# Fitting a minibinder to a TauD/TfdA-like domain

An exposed stretch of β-sheet poses a mixed chemical problem. Its edge offers backbone hydrogen bonds, its face carries hydrophobic side chains that need covering, and its rim holds charges that need water or a suitable partner. Here an 85-residue minibinder meets such a site on a TauD/TfdA-like domain-containing protein from a Gammaproteobacteria bacterium.

Target sequence: MTWHPTPPWITMLHARTIPLSGGDTAYANQHLAYESLDRASRDKRRMFRRNLATQEELTGLRAFHVGKGFGEHVPDSVHPVVRTHDETGRKALFINPEFTSHIVDVTERDSERLLWPLWLHAITEEFTYRHHWATGDLVIWDNRSVMHTAILDYDEPRSMSRIVIQGNVPV

Starting binder: HRREYRAASADGSFFATVIRERLPNGDVVLTLDIVIDGERVVLEVTALKDGRARARVREPELSRPLDVTAIFQRIVRELLVRPRR

Predicted complex (target, then binder):
């Protein structure tokens, strides 16, 4: 829901029907992703890290978030690529491969060059908690610091109940 | 500085009241009063100014089958398994 003008603050997810296997959710800490950028950009063991932006290179950049696929009246928004947590002052990456289409005021090529390595970095295992759902589980997270990604490795029915509490405009 | 928020799932069977309170020392305390299928749990989550967080179940004692995980400032596997606090 990064496309919302005031993206979510808290999400609560309750598992009602869970497949016997698969259907995990990954939760990645975007404070750690941001804080490790300069170190990770120097790590040459992976190709995408050659092109991984530093903290300075991301300063002041904004990205376009598309709300399509959630209804005809769902808005689009422009938000900073690096957001400041309004409770703690700690910075986090604020990008999402599902909703972030491009960085504003750069060429399409430069946008792709910046975003693709950032997406791969943001989900690095070091920053990630993988939740193995059981029926009755309740997971609660702070969207200002956490990105979540469903793992699509199941064919059986999966049913969740969701609560979202809206946040403030990202700065 | 205290604010109250309310939210519910689409079918209304899962709803919560969240009370956000900033303490004089700068910490933020969230009281999460959650109802799922008529069963109620109250959680207290403290978001420390340094970016850490802790959580506890306040009341009532959880009835099966609810299992609670709160993920705030860091990845918190311990919340899945606490009673070991």
């Amino acid at each position: 829901m990064t496309w919302h003008p005031t993206p979510p603050w808290i999400t609560m997810l309750h598992a009602r029907t869970i497949p016997l296997s698969g259907g995990d959710t990954a939760y990645a800490n975007q404070h750690l992703a941001y804080e490790s950028l300069d170190r990770a950009s120097r790590d040459k063991r992976r190709m995408f890290r050659r092109n991984l932006a530093t903290q300075e290179e991301l300063t002041g950049l904004r990205a376009f978030h598309v709300g399509k696929g959630f209804g005809e009246h769902v808005p689009d928004s422009v938000h900073p690529v690096v957001r400041t947590h309004d409770e703690t002052g700690r910075k986090a990456l604020f990008i999402n491969p599902e909703f972030t289409s491009h960085i504003v005021d750069v060429t399409e090529r430069d946008s792709e060059r910046l975003l693709w390595p950032l997406w791969l970095h943001a989900i690095t295992e070091e920053f990630t908690y993988r939740h193995h759902w059981a029926t009755g589980d309740l997971v609660i997270w702070d969207n200002r610091s956490v990105m979540h990604t469903a793992i699509l490795d199941y064919d059986e029915p999966r049913s969740m109940s969701r609560i979202v509490i809206q946040g403030n405009v990202p700065v | 500085h205290r604010r109250e928020y309310r939210a519910a799932s689409a079918d209304g069977s899962f709803f919560a009241t969240v009370i956000r309170e900033r303490l004089p020392n700068g910490d933020v305390v969230l009281t999460l009063d959650i109802v799922i299928d008529g069963e109620r749990v109250v959680l207290e989550v403290t978001a420390l100014k340094d970016g850490r967080a802790r959580a506890r179940v306040r009341e009532p004692e959880l009835s099966r089958p609810l299992d609670v995980t709160a993920i705030f400032q860091r990845i918190v596997r311990e919340l899945l398994v606490r009673p070991r606090r």

All structures and changes in binding described here are computed predictions, and none has been confirmed by measurement. Each round makes one mutation in the parent sequence, meaning the best design so far.

## Around the target's I140

Round 1 makes L43M in the binder's fourth strand, where leucine only grazes the target's I140. The variant's predicted affinity is similar to that of the parent sequence. Methionine finds no lasting contact and the binder shifts on the target, which suggests that this marginal contact matters little. L43 stays.

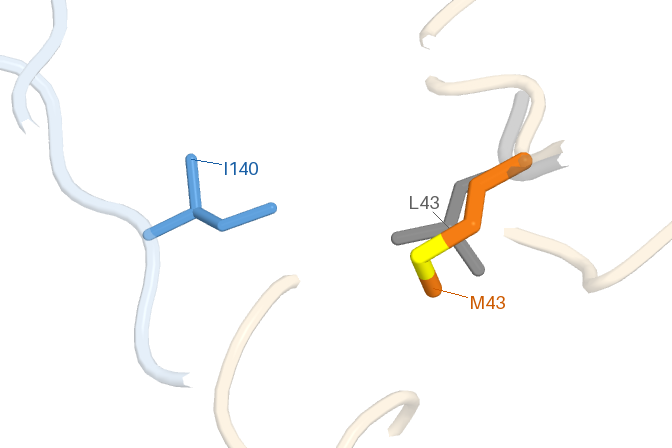
L43M beside the target's I140, with the old side chain in gray, the new one in orange and the target residue in blue. The close-ups each come from a single predicted structure, whose polar contacts are dashed; only those that persist from model to model count as bonds in the text.

Round 2 makes A70Y in the sixth strand, replacing an alanine that also just brushes the target's I140. The result is predicted to be a far better binder, and it becomes the parent sequence. The tyrosine has no steady contact with the target, so its contacts do not explain the gain. It may act indirectly, since tyrosine favors β-strands more than alanine does.

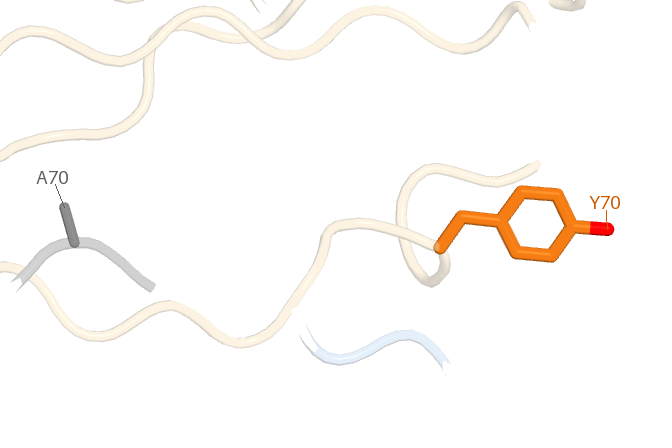
A70Y, with the old binder laid onto the new pose and no target residue close enough to draw.

Round 3 makes R77I in the seventh strand, where arginine has no lasting partner on the target. With R77I, predicted affinity stays where it was. In a shifted pose, isoleucine rests against the target's I140 and pairs with its backbone, while binder V76 replaces I75 against the target's Y129. The rearrangement seems to be an even trade, and R77 is kept.

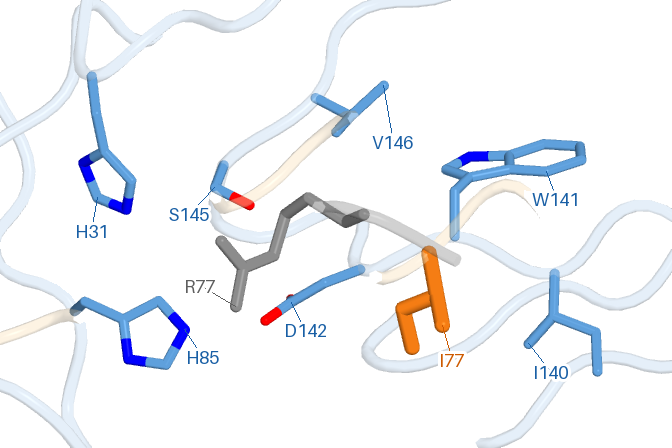
R77I with the target's H31, H85, I140, W141, D142, S145 and V146.

## The target's W9 and the T88 loop

Round 4 makes L30M in the third strand, where leucine lies against the target's W9. Predicted affinity is lower than for the parent sequence. Methionine still reaches W9, but the pose shifts and binder I75 leaves the target's Y129. Branched leucine may seat the indole ring better than a flexible chain does, and L30 remains.

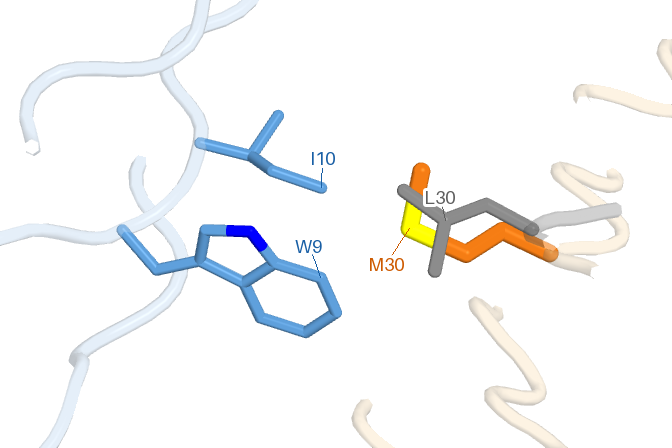
L30M with the target's W9 and I10.

Round 5 makes L48S in the fourth strand, at a leucine in slight contact with the target's T88. This binder is expected to be on par with the parent sequence. Serine skims T88 too, although the pose moves and binder I75 again leaves the target's Y129. That loss alone is therefore unlikely to explain the previous round. L48 is retained.

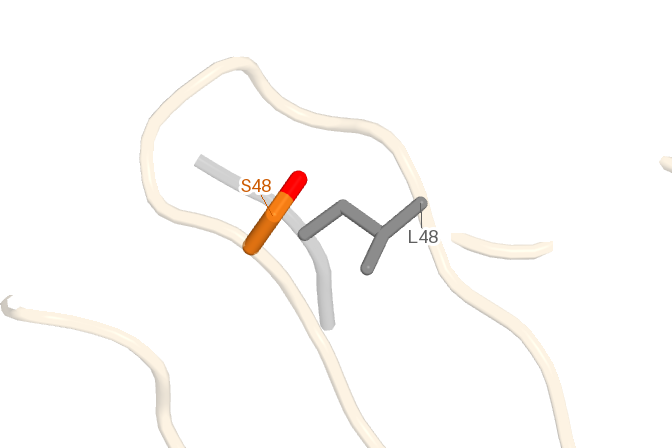
L48S, with no target residue near enough to be shown.

## The strand edge at the target's D137

Round 6 makes D67R in the sixth strand. The aspartate has no steady target contact in the parent sequence, though in the starting design it lies near the target's similarly charged D137. With D67R, predicted affinity rises, and the mutation is carried forward.

Arginine forms a salt bridge with the target's D137 and a hydrogen bond to the backbone of H132, while its own backbone pairs with L138. Binder F14, T69 and F72 gain contact with target L13, V139 and I140, respectively, although binder I75 loses Y129. Complementary charge probably helps settle this strand against the target's edge.

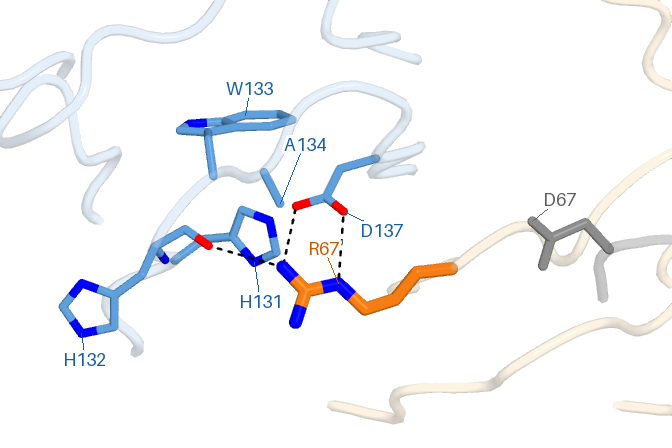
D67R, with the old binder laid onto the new pose, beside the target's H131, H132, W133, A134 and D137.

## The sheet face and its borders

Round 7 makes S13Q at a loop serine that hydrogen-bonds to the target's R16. The variant's computed affinity is similar to the parent's. Glutamine hardly reaches R16, suggesting that the bond is worth little, as is common where water can substitute. S13 stays.

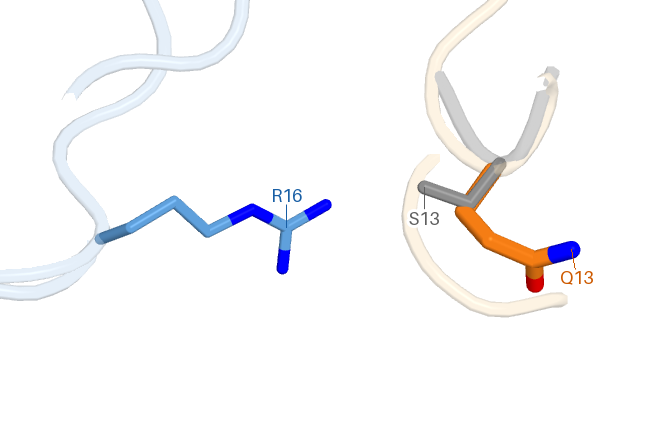
S13Q beside the target's R16.

Round 8 makes A7Y in the first strand, where alanine lightly meets the target's I163, V164 and I165. The model predicts a poorer binder. Tyrosine presses against I163 and I165, and binder D11 and Q73 gain hydrogen bonds to target S161 and H85. However, binder Y5 loses the target's I165, and F14 loses L13 and R162. The large ring probably disturbs its neighbors' packing, and A7 is kept.

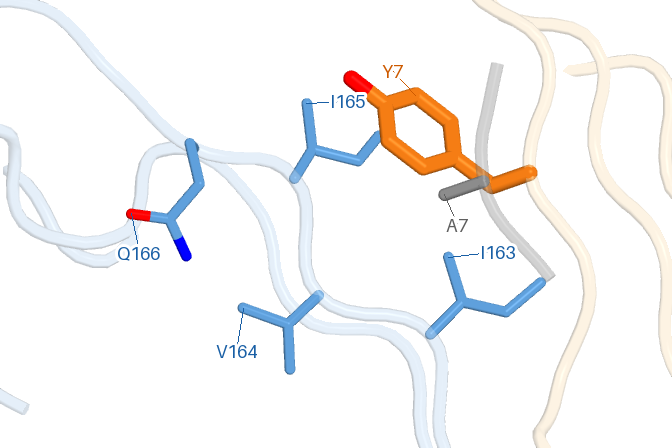
A7Y with the target's I163, V164, I165 and Q166.

Round 9 makes R74G in the loop after the sixth strand, where arginine grazes the target's N29, L32 and R90. With R74G, predicted affinity rises, giving a new parent sequence. Glycine only skims the target's N29, S145 and V146, and binder Q73 loses a backbone hydrogen bond to N29, so new contacts hardly account for the gain. Glycine may ease the turn, or it may help to remove a positive charge near the target's R90.

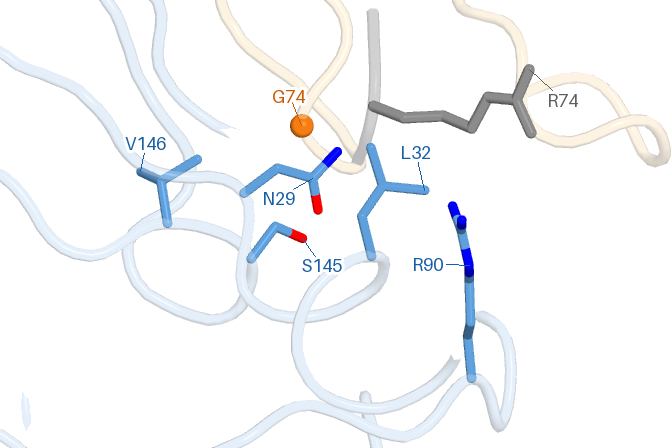
R74G with the target's N29, L32, R90, S145 and V146.

Round 10 makes F14E in the second strand. The phenylalanine nestles among the target's M12, L13, H14, L138, S161, R162 and I163. Predicted affinity for this variant is similar to the parent's.

Glutamate lies against the target's H14, hydrogen-bonds to H14 and S161, and forms a salt bridge with R16, which binder D37 gives up. Binder A16 also gains contact with the target's I163. Polar bonds appear to compensate for the lost hydrophobic cover, and F14 stays.

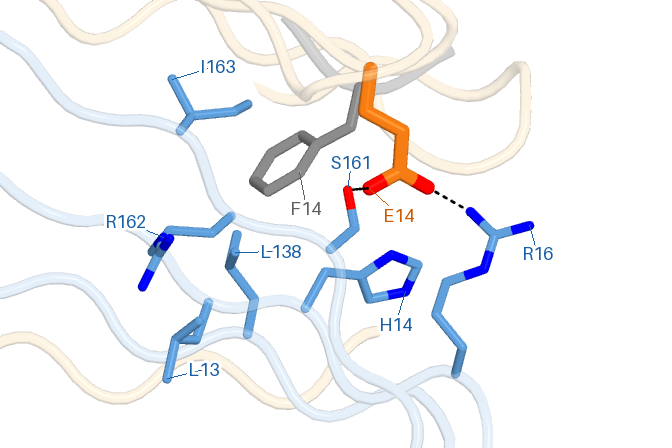
F14E among the target's L13, H14, R16, L138, S161, R162 and I163.

## The target's E87, Y129 and D142

Round 11 makes V28W in the third strand, where valine just reaches the target's E87. The binder is predicted to match the parent sequence. Tryptophan leans on E87 and hydrogen-bonds to its backbone, but covering a charged loop residue may cost as much as it returns. V28 remains.

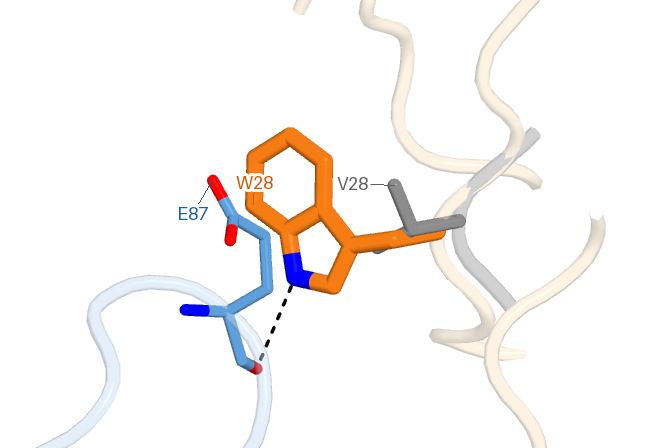
V28W beside the target's E87.

Round 12 makes E78R in the seventh strand, where glutamate hydrogen-bonds to the target's Y129. With E78R, modelled affinity holds steady. Arginine also bonds to Y129 and lies against it. A tyrosine hydroxyl can both donate and accept hydrogen bonds, which may be why either charge serves. E78 is kept.

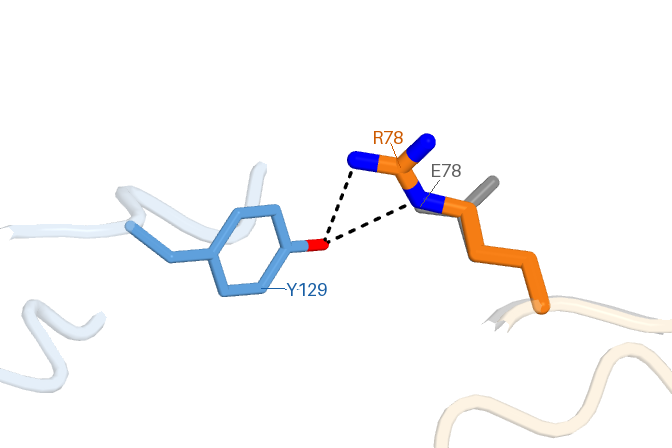
E78R beside the target's Y129.

Round 13 makes F72L in the sixth strand, where the ring rests on the target's I140 and D142. Predicted affinity is similar to that of the parent sequence. Leucine only brushes D142, while binder R22 gains a hydrogen bond to the target's E87 backbone and binder I36 loses the target's L138. The ring seems dispensable, but with no gain, F72 stays.

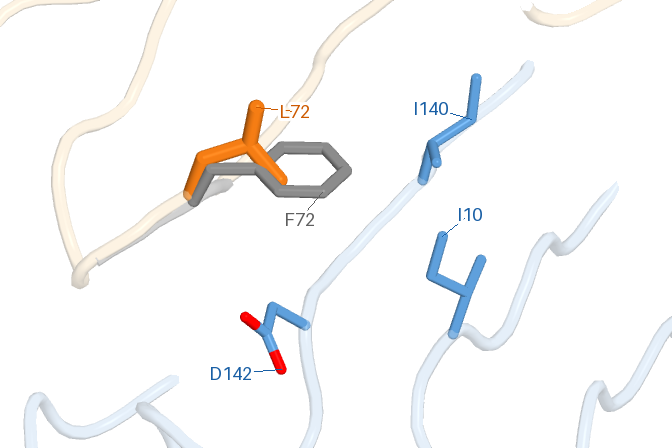
F72L with the target's I10, I140 and D142.

## Around the target's H14, R16 and L138

Round 14 makes I36S in the third strand, where isoleucine covers the target's H14 and L138. This binder is expected to be on par with the parent sequence. Serine stays against H14 and hydrogen-bonds to it and to R16. Binder I34 gains the target's I140, while binder S13 loses its bond to R16. Polar contacts again seem to substitute for packing here, and I36 is retained.

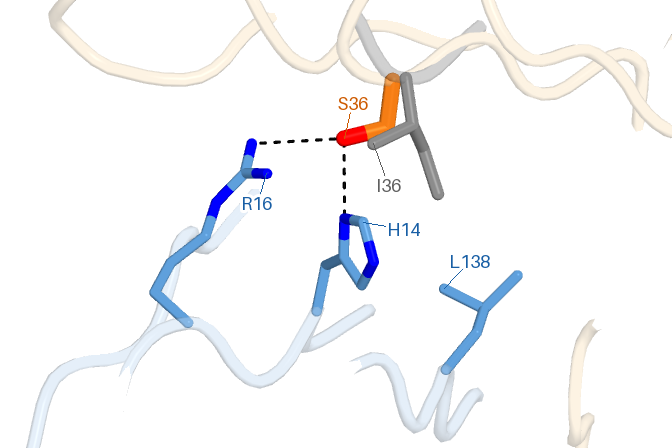
I36S with the target's H14, R16 and L138.

Round 15 makes T69V in the sixth strand. Threonine touches the target's Y129 and V139 and pairs with the backbone of L138 and I140. With T69V, predicted affinity is about unchanged. Valine preserves these contacts, though binder E78 loses its bond to Y129. The shared β-branched shape probably matters more than the hydroxyl. T69 stays.

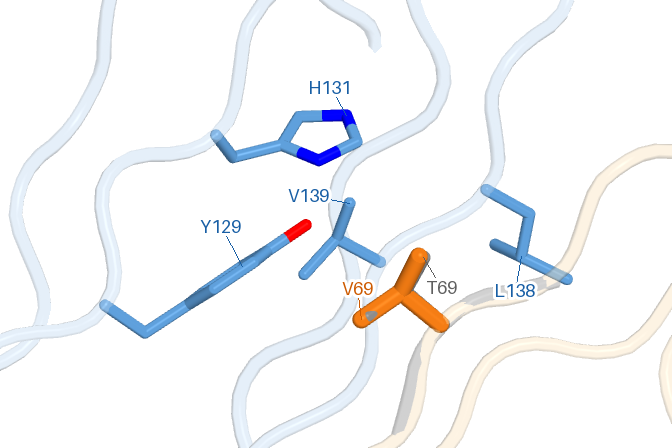
T69V with the target's Y129, H131, L138 and V139.

Round 16 makes D37E at a loop aspartate that forms a salt bridge with the target's R16. The variant's predicted affinity is similar to the parent's. Glutamate keeps the bridge, and binder D11 also pairs with R16. The loop apparently accommodates either acid, and D37 remains.

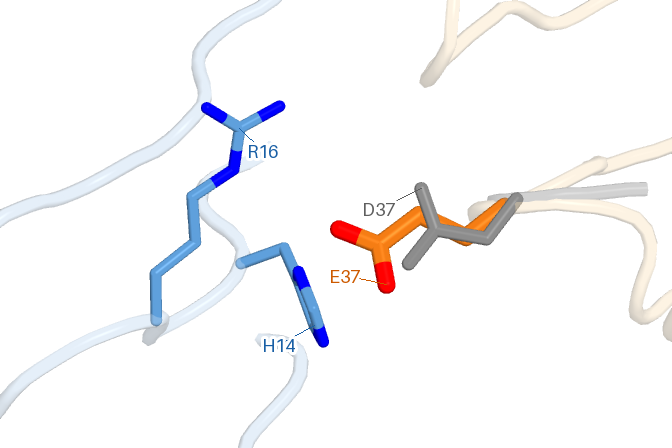
D37E with the target's H14 and R16.

## The whole interface

The best design carries A70Y, D67R and R74G, and is predicted to bind far better than the starting binder.

Final binder: HRREYRAASADGSFFATVIRERLPNGDVVLTLDIVIDGERVVLEVTALKDGRARARVREPELSRPLRVTYIFQGIVRELLVRPRR

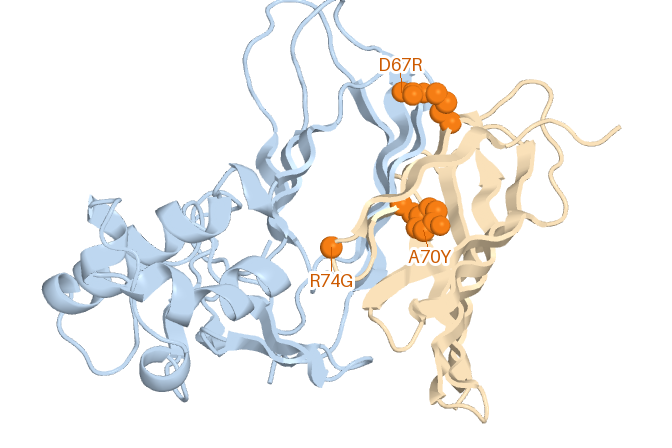
The final complex, with the target in pale blue, the binder in pale orange and the side chains that differ from the start as orange spheres.

The predictions favor a binder whose sixth strand pairs with the target's backbone at L138, I140 and D142, through binder positions 67, 69 and 71. Along that strand they favor arginine at 67, facing the target's D137, and accept threonine or valine at 69. Binder I71, never varied, lies against the target's Y27, Y129 and W141. Tyrosine at 70 and glycine at 74 are preferred despite having little direct contact.

On the sheet face, binder Y5, F14, A16, V18, L30, L32 and I34 cover the target's hydrophobic W9, M12, L138, I140, I163 and I165. Near the target's H14 and R16, binder positions 14 and 36 accept either hydrophobic packing or hydrogen-bonding side chains. At the rim, binder R20 and R22 pair with the target's E87, and an acid at 37 pairs with R16.

The predictions argue against a bulky ring at binder position 7, methionine in place of leucine at 30, aspartate at 67 and arginine at 74. They also give little reward for simply adding contacts at the rim.